How can a small helical protein grip a surface where oily side chains lie among charged ones and exposed loop backbone? Covering the oily parts is favorable, but any polar group that loses its water needs a new partner. That is the problem at this site on a limonene-1,2-epoxide hydrolase domain-containing protein from Betaproteobacteria.

Target sequence: MQSTLEQRNIDIVRNFCADWSKCSNQALLPYFTEDAVYHNMPWAPLKGHQAIGDFLAPFWSMLDSITFDVLNIAANGAVIFTERVDYFRFKNGGKLDLPVNGVFELNAEGKITQWREYWDLADWIKQGGPAG

Starting minibinder, 84 residues: SEEDEDDEDDSLQERFLKRQLRRGIEALENAGGKPMSEDEIGANKFALIHARNQGPDYPRIRRLARRLKRLFAEALRRQEEAEQ

Backbone model:
């Protein structure tokens, strides 16, 4: 049974995942604290709004659409676990359906302080992800 | 020898990034001056930002990144001049 706080945190993470379809730094950066760490585990971590925004902006130039399909979500206090399939559709015709486990750490204000993304780089490459 | 220059010991991450950079270089060298589309600009920016973020652990990546950066800067300049 989830607490009221855990339910709020789940709702925030669901909203964050849904907002990825907006393909917009303006929509997504406010979810993060100023010093948040976004870490796609196959790659080096990104710290802060500048680094996160610089990484995301080229994606918006390359994408027709992106959808995070959250299959399962659970909370342990301020740590939120998602199992997803992320559907990327690129302007060049490329498609990527990427299974992802994501872990989010939220602060008391409900902002993301840590976001770790566990997924298979070989699968990304095989499906033709950017630089594939 | 030439074998010491091969990518045989590269991690998957290193191979992926090298492929990103090489693809950008090849596309720009083969463009014959054609302007980049929005997605091509995005792809080149992504590759260069990604290379920067990997840091000094990937020394050969830096060589490819410098080459792409030069070609990309030249292509952007030409597009801006043509639009004037």
């Amino acid at each position: 049974m989830q607490s009221t706080l855990e339910q709020r945190n789940i709702d925030i993470v669901r909203n964050f995942c849904a907002d990825w379809s907006k393909c917009s730094n303006q929509a997504l950066l406010p979810y993060f604290t100023e010093d948040a760490v976004y870490h796609n585990m196959p790659w080096a971590p990104l710290k802060g709004h500048q680094a996160i925004g610089d990484f995301l902006a080229p994606f918006w130039s390359m994408l027709d659409s992106i959808t995070f399909d959250v299959l399962n979500i659970a909370a342990n206090g301020a740590v939120i676990f998602t199992e997803r399939v992320d559907y990327f559709r690129f302007k060049n015709g490329g498609k990527l359906d990427l299974p992802v486990n994501g872990v989010f750490e939220l602060n008391a204000e409900g902002k993301i302080t840590q976001w770790r993304e566990y997924w298979d780089l070989a699968d990304w490459i095989k499906q033709g992800g950017p630089a594939g | 020898s030439e074998e010491d220059e091969d990518d045989e010991d590269d991690s998957l991450q290193e191979r992926f990034l090298k492929r990103q950079l090489r693809r950008g270089i090849e596309a720009l060298e083969n463009a014959g001056g054609k302007p980049m589309s929005e997605d091509e600009i995005g792809a080149n920016k992504f590759a260069l930002i990604h290379a920067r973020n990997q840091g000094p652990d990937y020394p050969r990546i830096r060589r490819l990144a410098r080459r792409l950066k030069r070609l990309f800067a030249e292509a952007l300049r030409r597009q801006e001049e043509a639009e004037q």

All structures and binding effects here are computed, not measured in a laboratory. Each variant is compared with the parent, the best design so far. Substituted residues are the binder's, and the residues they touch are the target's.

## Positions 16, 45 and 46

What does F16T+K45F+F46I do, given that Phe16 rests on the nonpolar patch around Trp124, Lys45 on Pro58, and Phe46 on Phe55, Phe59, Met62 and Pro130? Predicted affinity decreases sharply. No reliable complex emerges, perhaps because both original rings disappear at once.

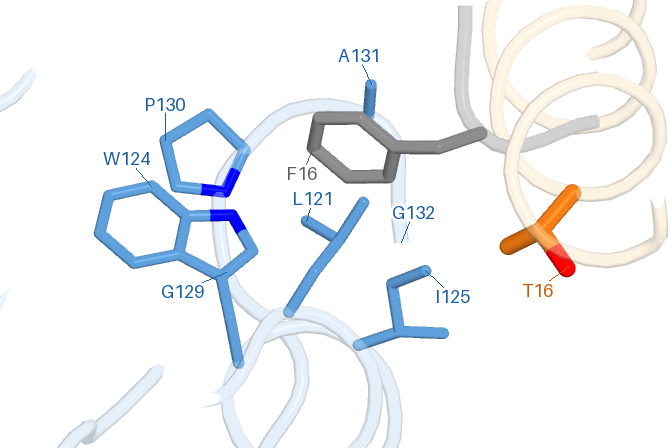
F16T is overlaid on the parent's pose near Leu121, Trp124 and Ile125, with the old side chain gray, the new orange and target residues blue. Each close-up shows one of several predicted models, with close polar atoms joined by dashes; the text follows the consensus of the predictions, so the two can differ.

## Positions 13, 16 and 42

Gln13 hydrogen-bonds to the Pro42 backbone, Phe16 meets Trp124, and Gly42 grazes Pro58, Ser61 and Met62. How does Q13I+F16Y+G42I fare? It is expected to hurt badly. The pose is uncertain, but isoleucine cannot make Gln13's side-chain bond and may crowd the glycine's space.

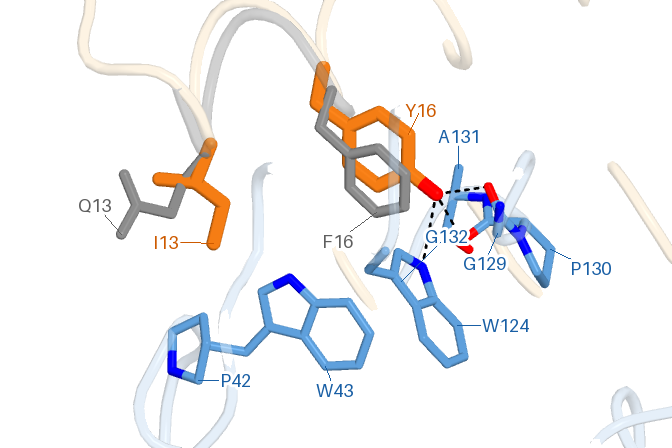
F16Y and Q13I are shown near Pro42, Trp43 and Trp124.

## Positions 39, 49 and 50

What about D39A+I49V+H50N, where Asp39 touches Lys91, Ile49 touches Asp54, and His50 hydrogen-bonds to Trp43? Predicted affinity increases, and this becomes the parent. Ala39 still meets Lys91, while Val49 and Asn50 only brush the target. These contacts do not explain the gain.

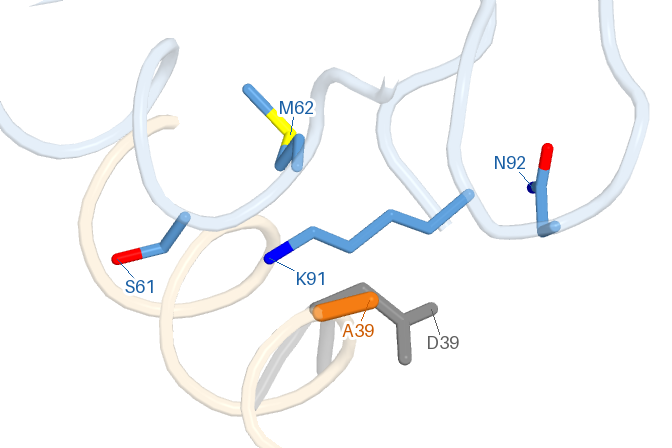
D39A is shown beside Ser61, Met62, Lys91 and Asn92.

## Positions 16, 43 and 50

Phe16 now lies against Trp43, Leu121, Trp124 and Ile125, Ala43 meets Met62, and Asn50 skims Trp43. Does F16S+A43E+N50H help or hurt? It is predicted to be helpful and is carried forward. Ser16 makes little contact, Glu43 stays on Met62, and His50 reaches Trp43, Phe55 and the Gly132 backbone. Removing the ring may let the target's tail settle against histidine, though several contacts elsewhere are lost.

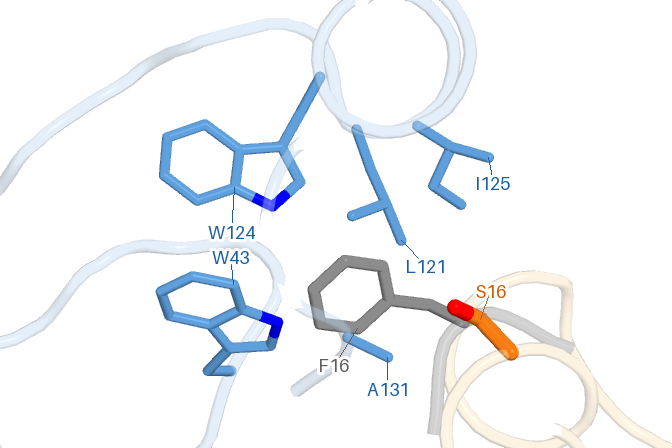
F16S is shown with Trp43, Leu121, Trp124 and Ile125.

## Positions 44, 45 and 50

What follows from N44G+K45E+H50N, with Asn44 lacking a steady partner, Lys45 on Pro58, and His50 against Trp43, Phe55 and Gly132? The variant is far less likely to bind, by the model. Glu45 keeps Pro58, but Asn50 only grazes Trp43. Asparagine featured in an earlier gain, so histidine's value may depend on its neighbors; glycine could also loosen the helix.

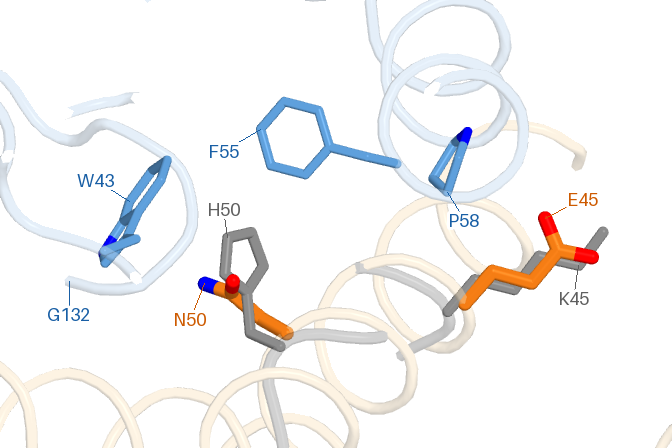
H50N and K45E are shown near Trp43, Phe55, Pro58 and Gly132.

## Positions 17 and 45

Leu17 contacts Gly132, and Lys45 contacts Pro58. How does L17S+K45M compare? Predicted affinity decreases steeply, leaving no dependable pose. Losing leucine's bulk or lysine's charge could be responsible.

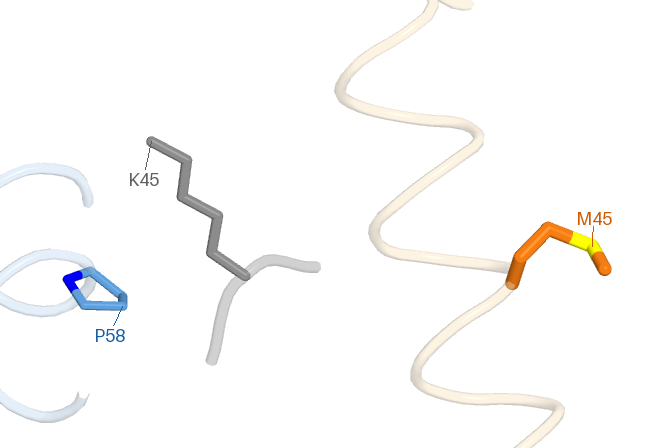
K45M is overlaid on the parent's pose beside Pro58.

## Positions 17 and 38

What happens with L17K+E38D, when Leu17 meets Gly132 and Glu38 both touches Ser61 and forms a salt bridge with Lys91? It is predicted to be very harmful. The model cannot place the binder with confidence. Aspartate keeps the charge but may fall short of Lys91, and lysine may substitute poorly for a nonpolar leucine.

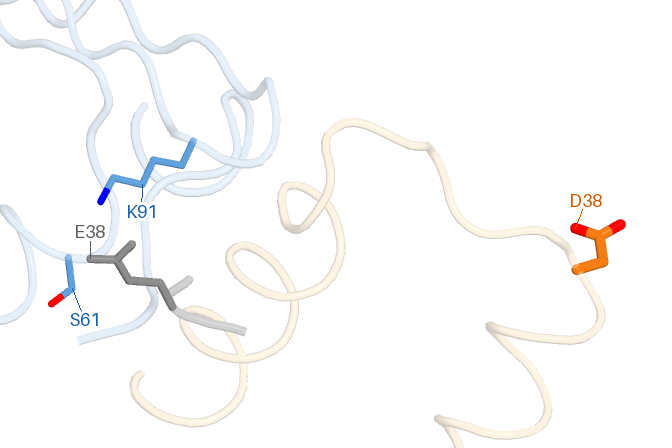
E38D is overlaid on the parent's pose near Ser61 and Lys91.

## Positions 39, 46 and 52

Ala39 grazes Ser61 and Met62, Phe46 sits among Trp43, Phe55, Phe59 and their neighbors, and Arg52 pairs with Asp54. Where does A39T+F46I+R52M lead? It is expected to hurt greatly. No convincing pose remains, plausibly because an aromatic anchor and a charge pair go together.

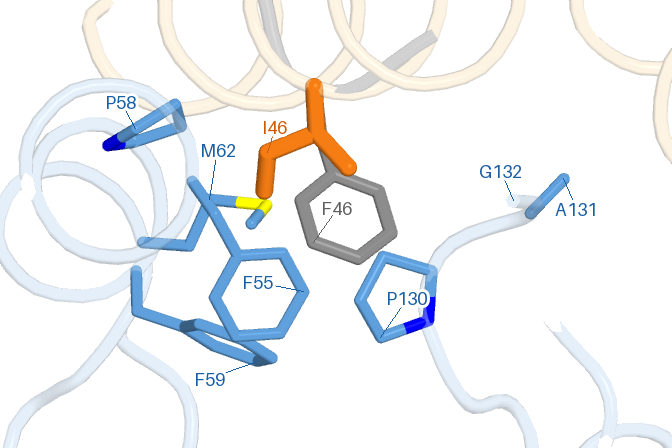
F46I is overlaid on the parent's pose among Phe55, Phe59 and Met62.

## Positions 38 and 46

And E38K+F46I, which alters the partner of Lys91 and the ring against Phe55 and Phe59? Binding is much less likely, by the model. The complex is again unresolved. Lys38 could repel Lys91, and branched isoleucine may fit poorly where a flat ring lay.

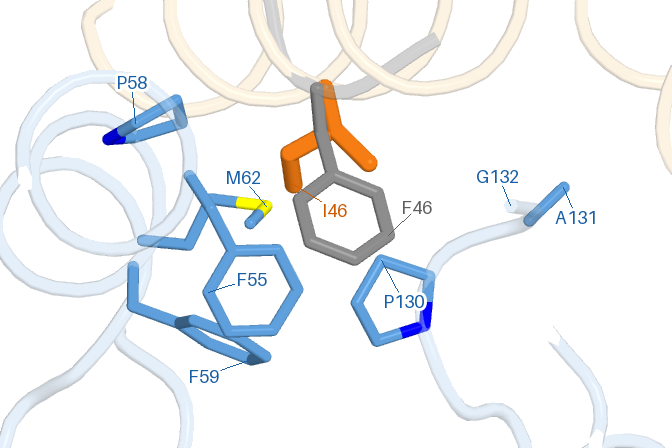
F46I is overlaid on the parent's pose near Phe55, Pro58, Phe59 and Pro130.

## Positions 17, 43 and 46

Leu17 touches Gly132, Glu43 touches Met62, and Phe46 occupies the aromatic cluster. What does L17F+E43D+F46L bring? A large decrease in predicted affinity follows, with no trustworthy pose. Leucine is oily too, so position 46 may require a ring, although the other substitutions could contribute.

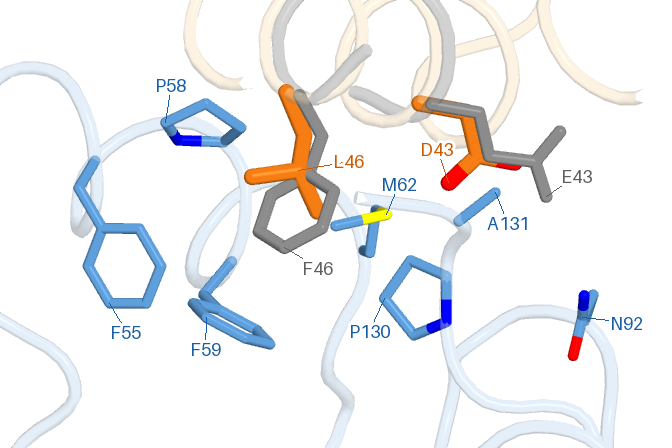
F46L and E43D are overlaid on the parent's pose near Phe55, Phe59, Met62 and Asn92.

## Positions 13 and 46

How does Q13E+F46Y do, with Gln13 touching Trp43 and Leu121 and bonded to the Gly132 backbone, and Phe46 in its cluster? It is predicted to be harmful. Glu13 retains only Leu121, and Tyr46 keeps most contacts but loses Trp43 and Gly132. The ring probably preserves the pose, while the added charge or hydroxyl may be costly to bury.

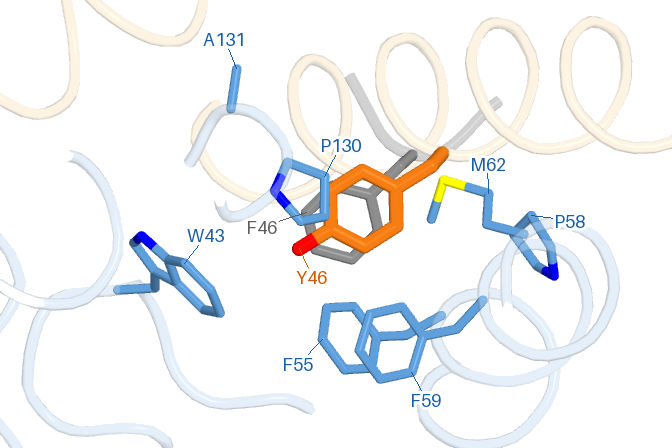
F46Y is shown among Trp43, Phe55, Phe59 and Met62.

## Positions 12, 17 and 47

Leu12 lies on Leu121, Ala122 and Ile125, Leu17 meets Gly132, and Ala47 skims Ala131. What comes of L12F+L17Y+A47E? Predicted affinity decreases greatly. Phe12 keeps only Ile125, Tyr17 shifts to Ala131, and Glu47 bonds to that alanine's backbone. The bulkier residues may disturb the first helix's fit by more than the new bond repays.

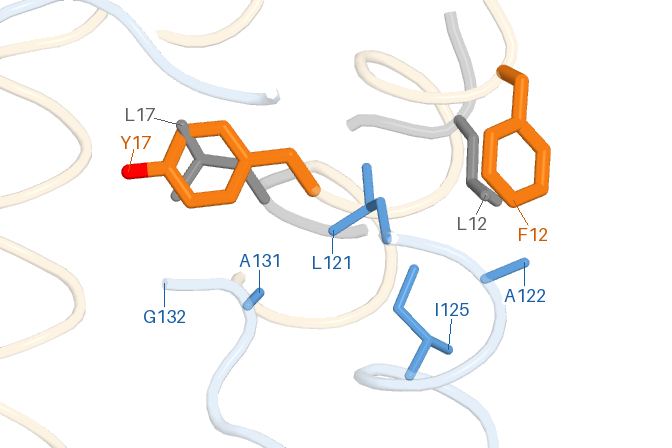
L12F and L17Y are shown near Leu121, Ile125, Ala131 and Gly132.

## Positions 45 and 46

What of K45L+F46W, replacing the lysine on Pro58 and the ring beside Phe55 and Phe59? It is expected to hurt. Leu45 keeps Pro58, and Trp46 keeps every partner except Gly132. The larger ring may fit less well, or the lysine's charge may be missed.

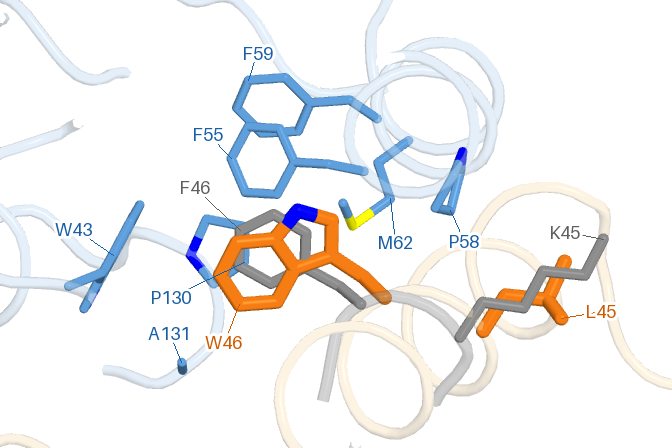
F46W and K45L are shown with Trp43, Phe55, Pro58 and Phe59.

## Positions 16, 17 and 38

Ser16 brushes Ile125 and Ala131, Leu17 meets Gly132, and Glu38 pairs with Lys91. How does S16V+L17Q+E38N fare? The model finds it far less likely to bind. Val16 packs more closely, but Gln17 only skims Ala131, and neutral Asn38 gives up the salt bridge. Those losses probably outweigh the added packing.

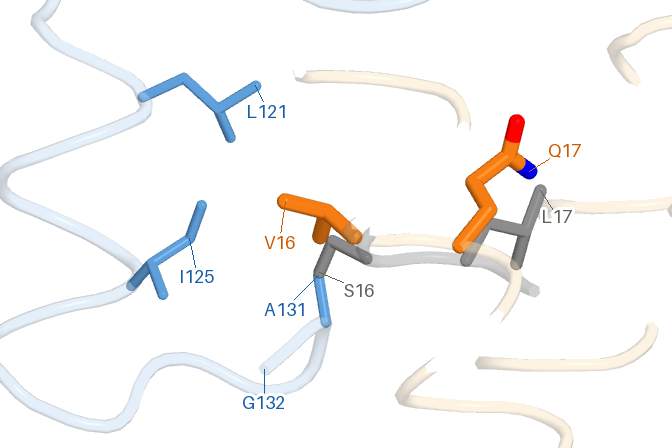
S16V and L17Q are shown near Ile125, Ala131 and Gly132.

## Positions 54 and 55

Neither Gln54, ending the binder's second helix, nor Gly55, in the following loop, has a steady target partner. Does Q54N+G55A matter? Predicted affinity increases, making this the parent. Asn54 hydrogen-bonds to the Ala44 backbone, while Ala55 still has no steady contact. Elsewhere, the binder's Gln20 bonds to the Ala131 backbone and its Glu43 to Asn92, though Phe46 leaves Trp43. The new bonds, or a stiffer loop, may explain the gain.

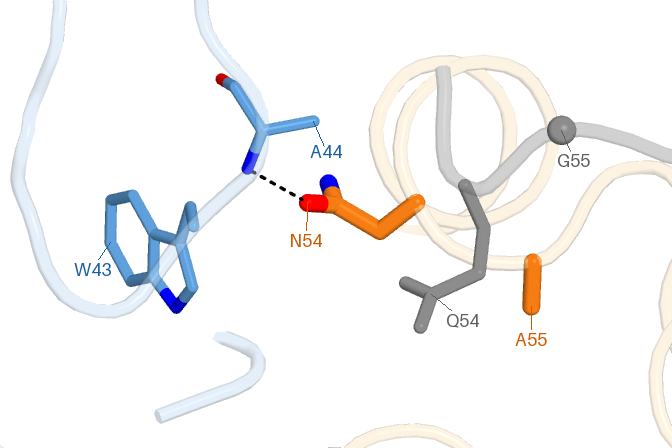
Q54N and G55A are shown near Trp43 and Ala44.

## Positions 47 and 58

What does A47I+Y58E do to two residues with no steady target contact? It is predicted to be harmful. Ile47 reaches Ala131, Glu58 stays clear, and the binder's Arg52 loses its salt bridge with Asp54. The extra bulk may nudge the helix out of position.

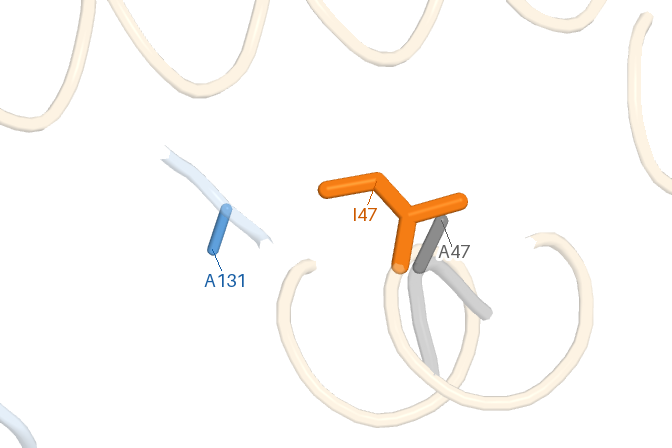
A47I is shown beside Ala131.

## Positions 44, 45 and 47

Of Asn44, Lys45 and Ala47, only the lysine steadily touches the target, at Pro58. How does N44A+K45E+A47I turn out? Predicted affinity decreases. Ala44 finds no partner, Glu45 keeps Pro58, and Ile47 again meets Ala131. The contacts offer no clear cause, though crowding or charge reversal could contribute.

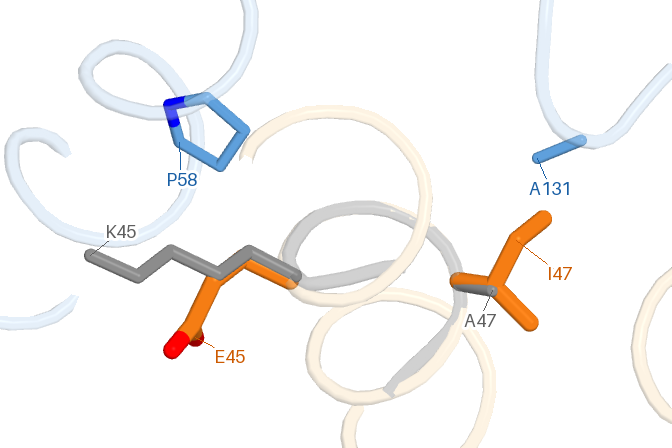
K45E and A47I are shown with Pro58 and Ala131.

## Positions 38, 43 and 52

Glu38 pairs with Lys91, Glu43 touches Met62 and bonds to Asn92, and Arg52 pairs with Asp54. What follows from E38K+E43L+R52A? It is expected to hurt severely. No credible pose survives, probably because polar links at both ends of the helix are removed.

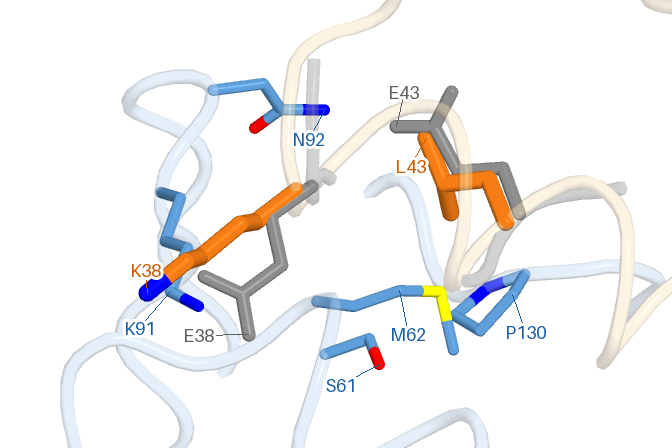
E43L and E38K are overlaid on the parent's pose near Met62, Lys91 and Asn92.

## The overall best design

The best design carries F16S+D39A+A43E+I49V+Q54N+G55A, with His50 restored. Its interface is modelled with confidence, and it is far more likely to bind than the start, by the model.

Final sequence: SEEDEDDEDDSLQERSLKRQLRRGIEALENAGGKPMSEAEIGENKFALVHARNNAPDYPRIRRLARRLKRLFAEALRRQEEAEQ

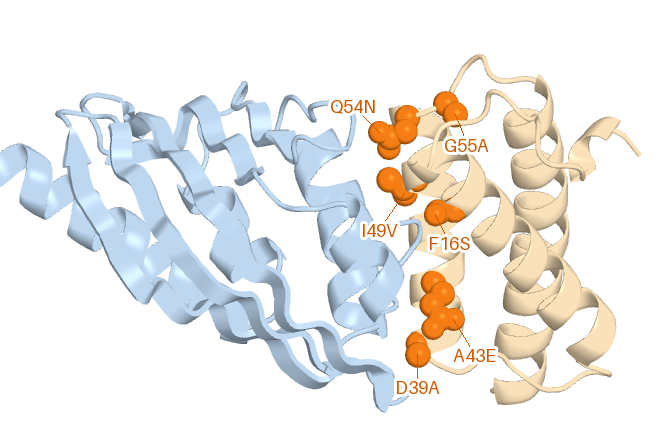
The final complex shows the target pale blue, the binder pale orange and side chains that differ from the start as orange spheres.

So what does this target want? Substitutions always came in groups, so each preference is an inference. At the center, the predictions favor phenylalanine at binder position 46, against the target's Phe55, Phe59, Met62 and Pro130, with His50 beside Trp43. On the first helix they favor Leu12 on Leu121 and Ile125, leucine at 17, and a small Ser16, which joins Gln20 in bonding to the backbone of the target's tail.

Around the rim, they favor Glu38 and Arg52 opposite the target's Lys91 and Asp54, Glu43 and Asn54 bonded to its Asn92 and Ala44, and Lys45 on its Pro58. They disfavor aliphatic replacements for Phe46 and, less strongly, larger rings there, along with bulk at binder position 47 and any shortening, neutralizing or reversal of the salt-bridging side chains.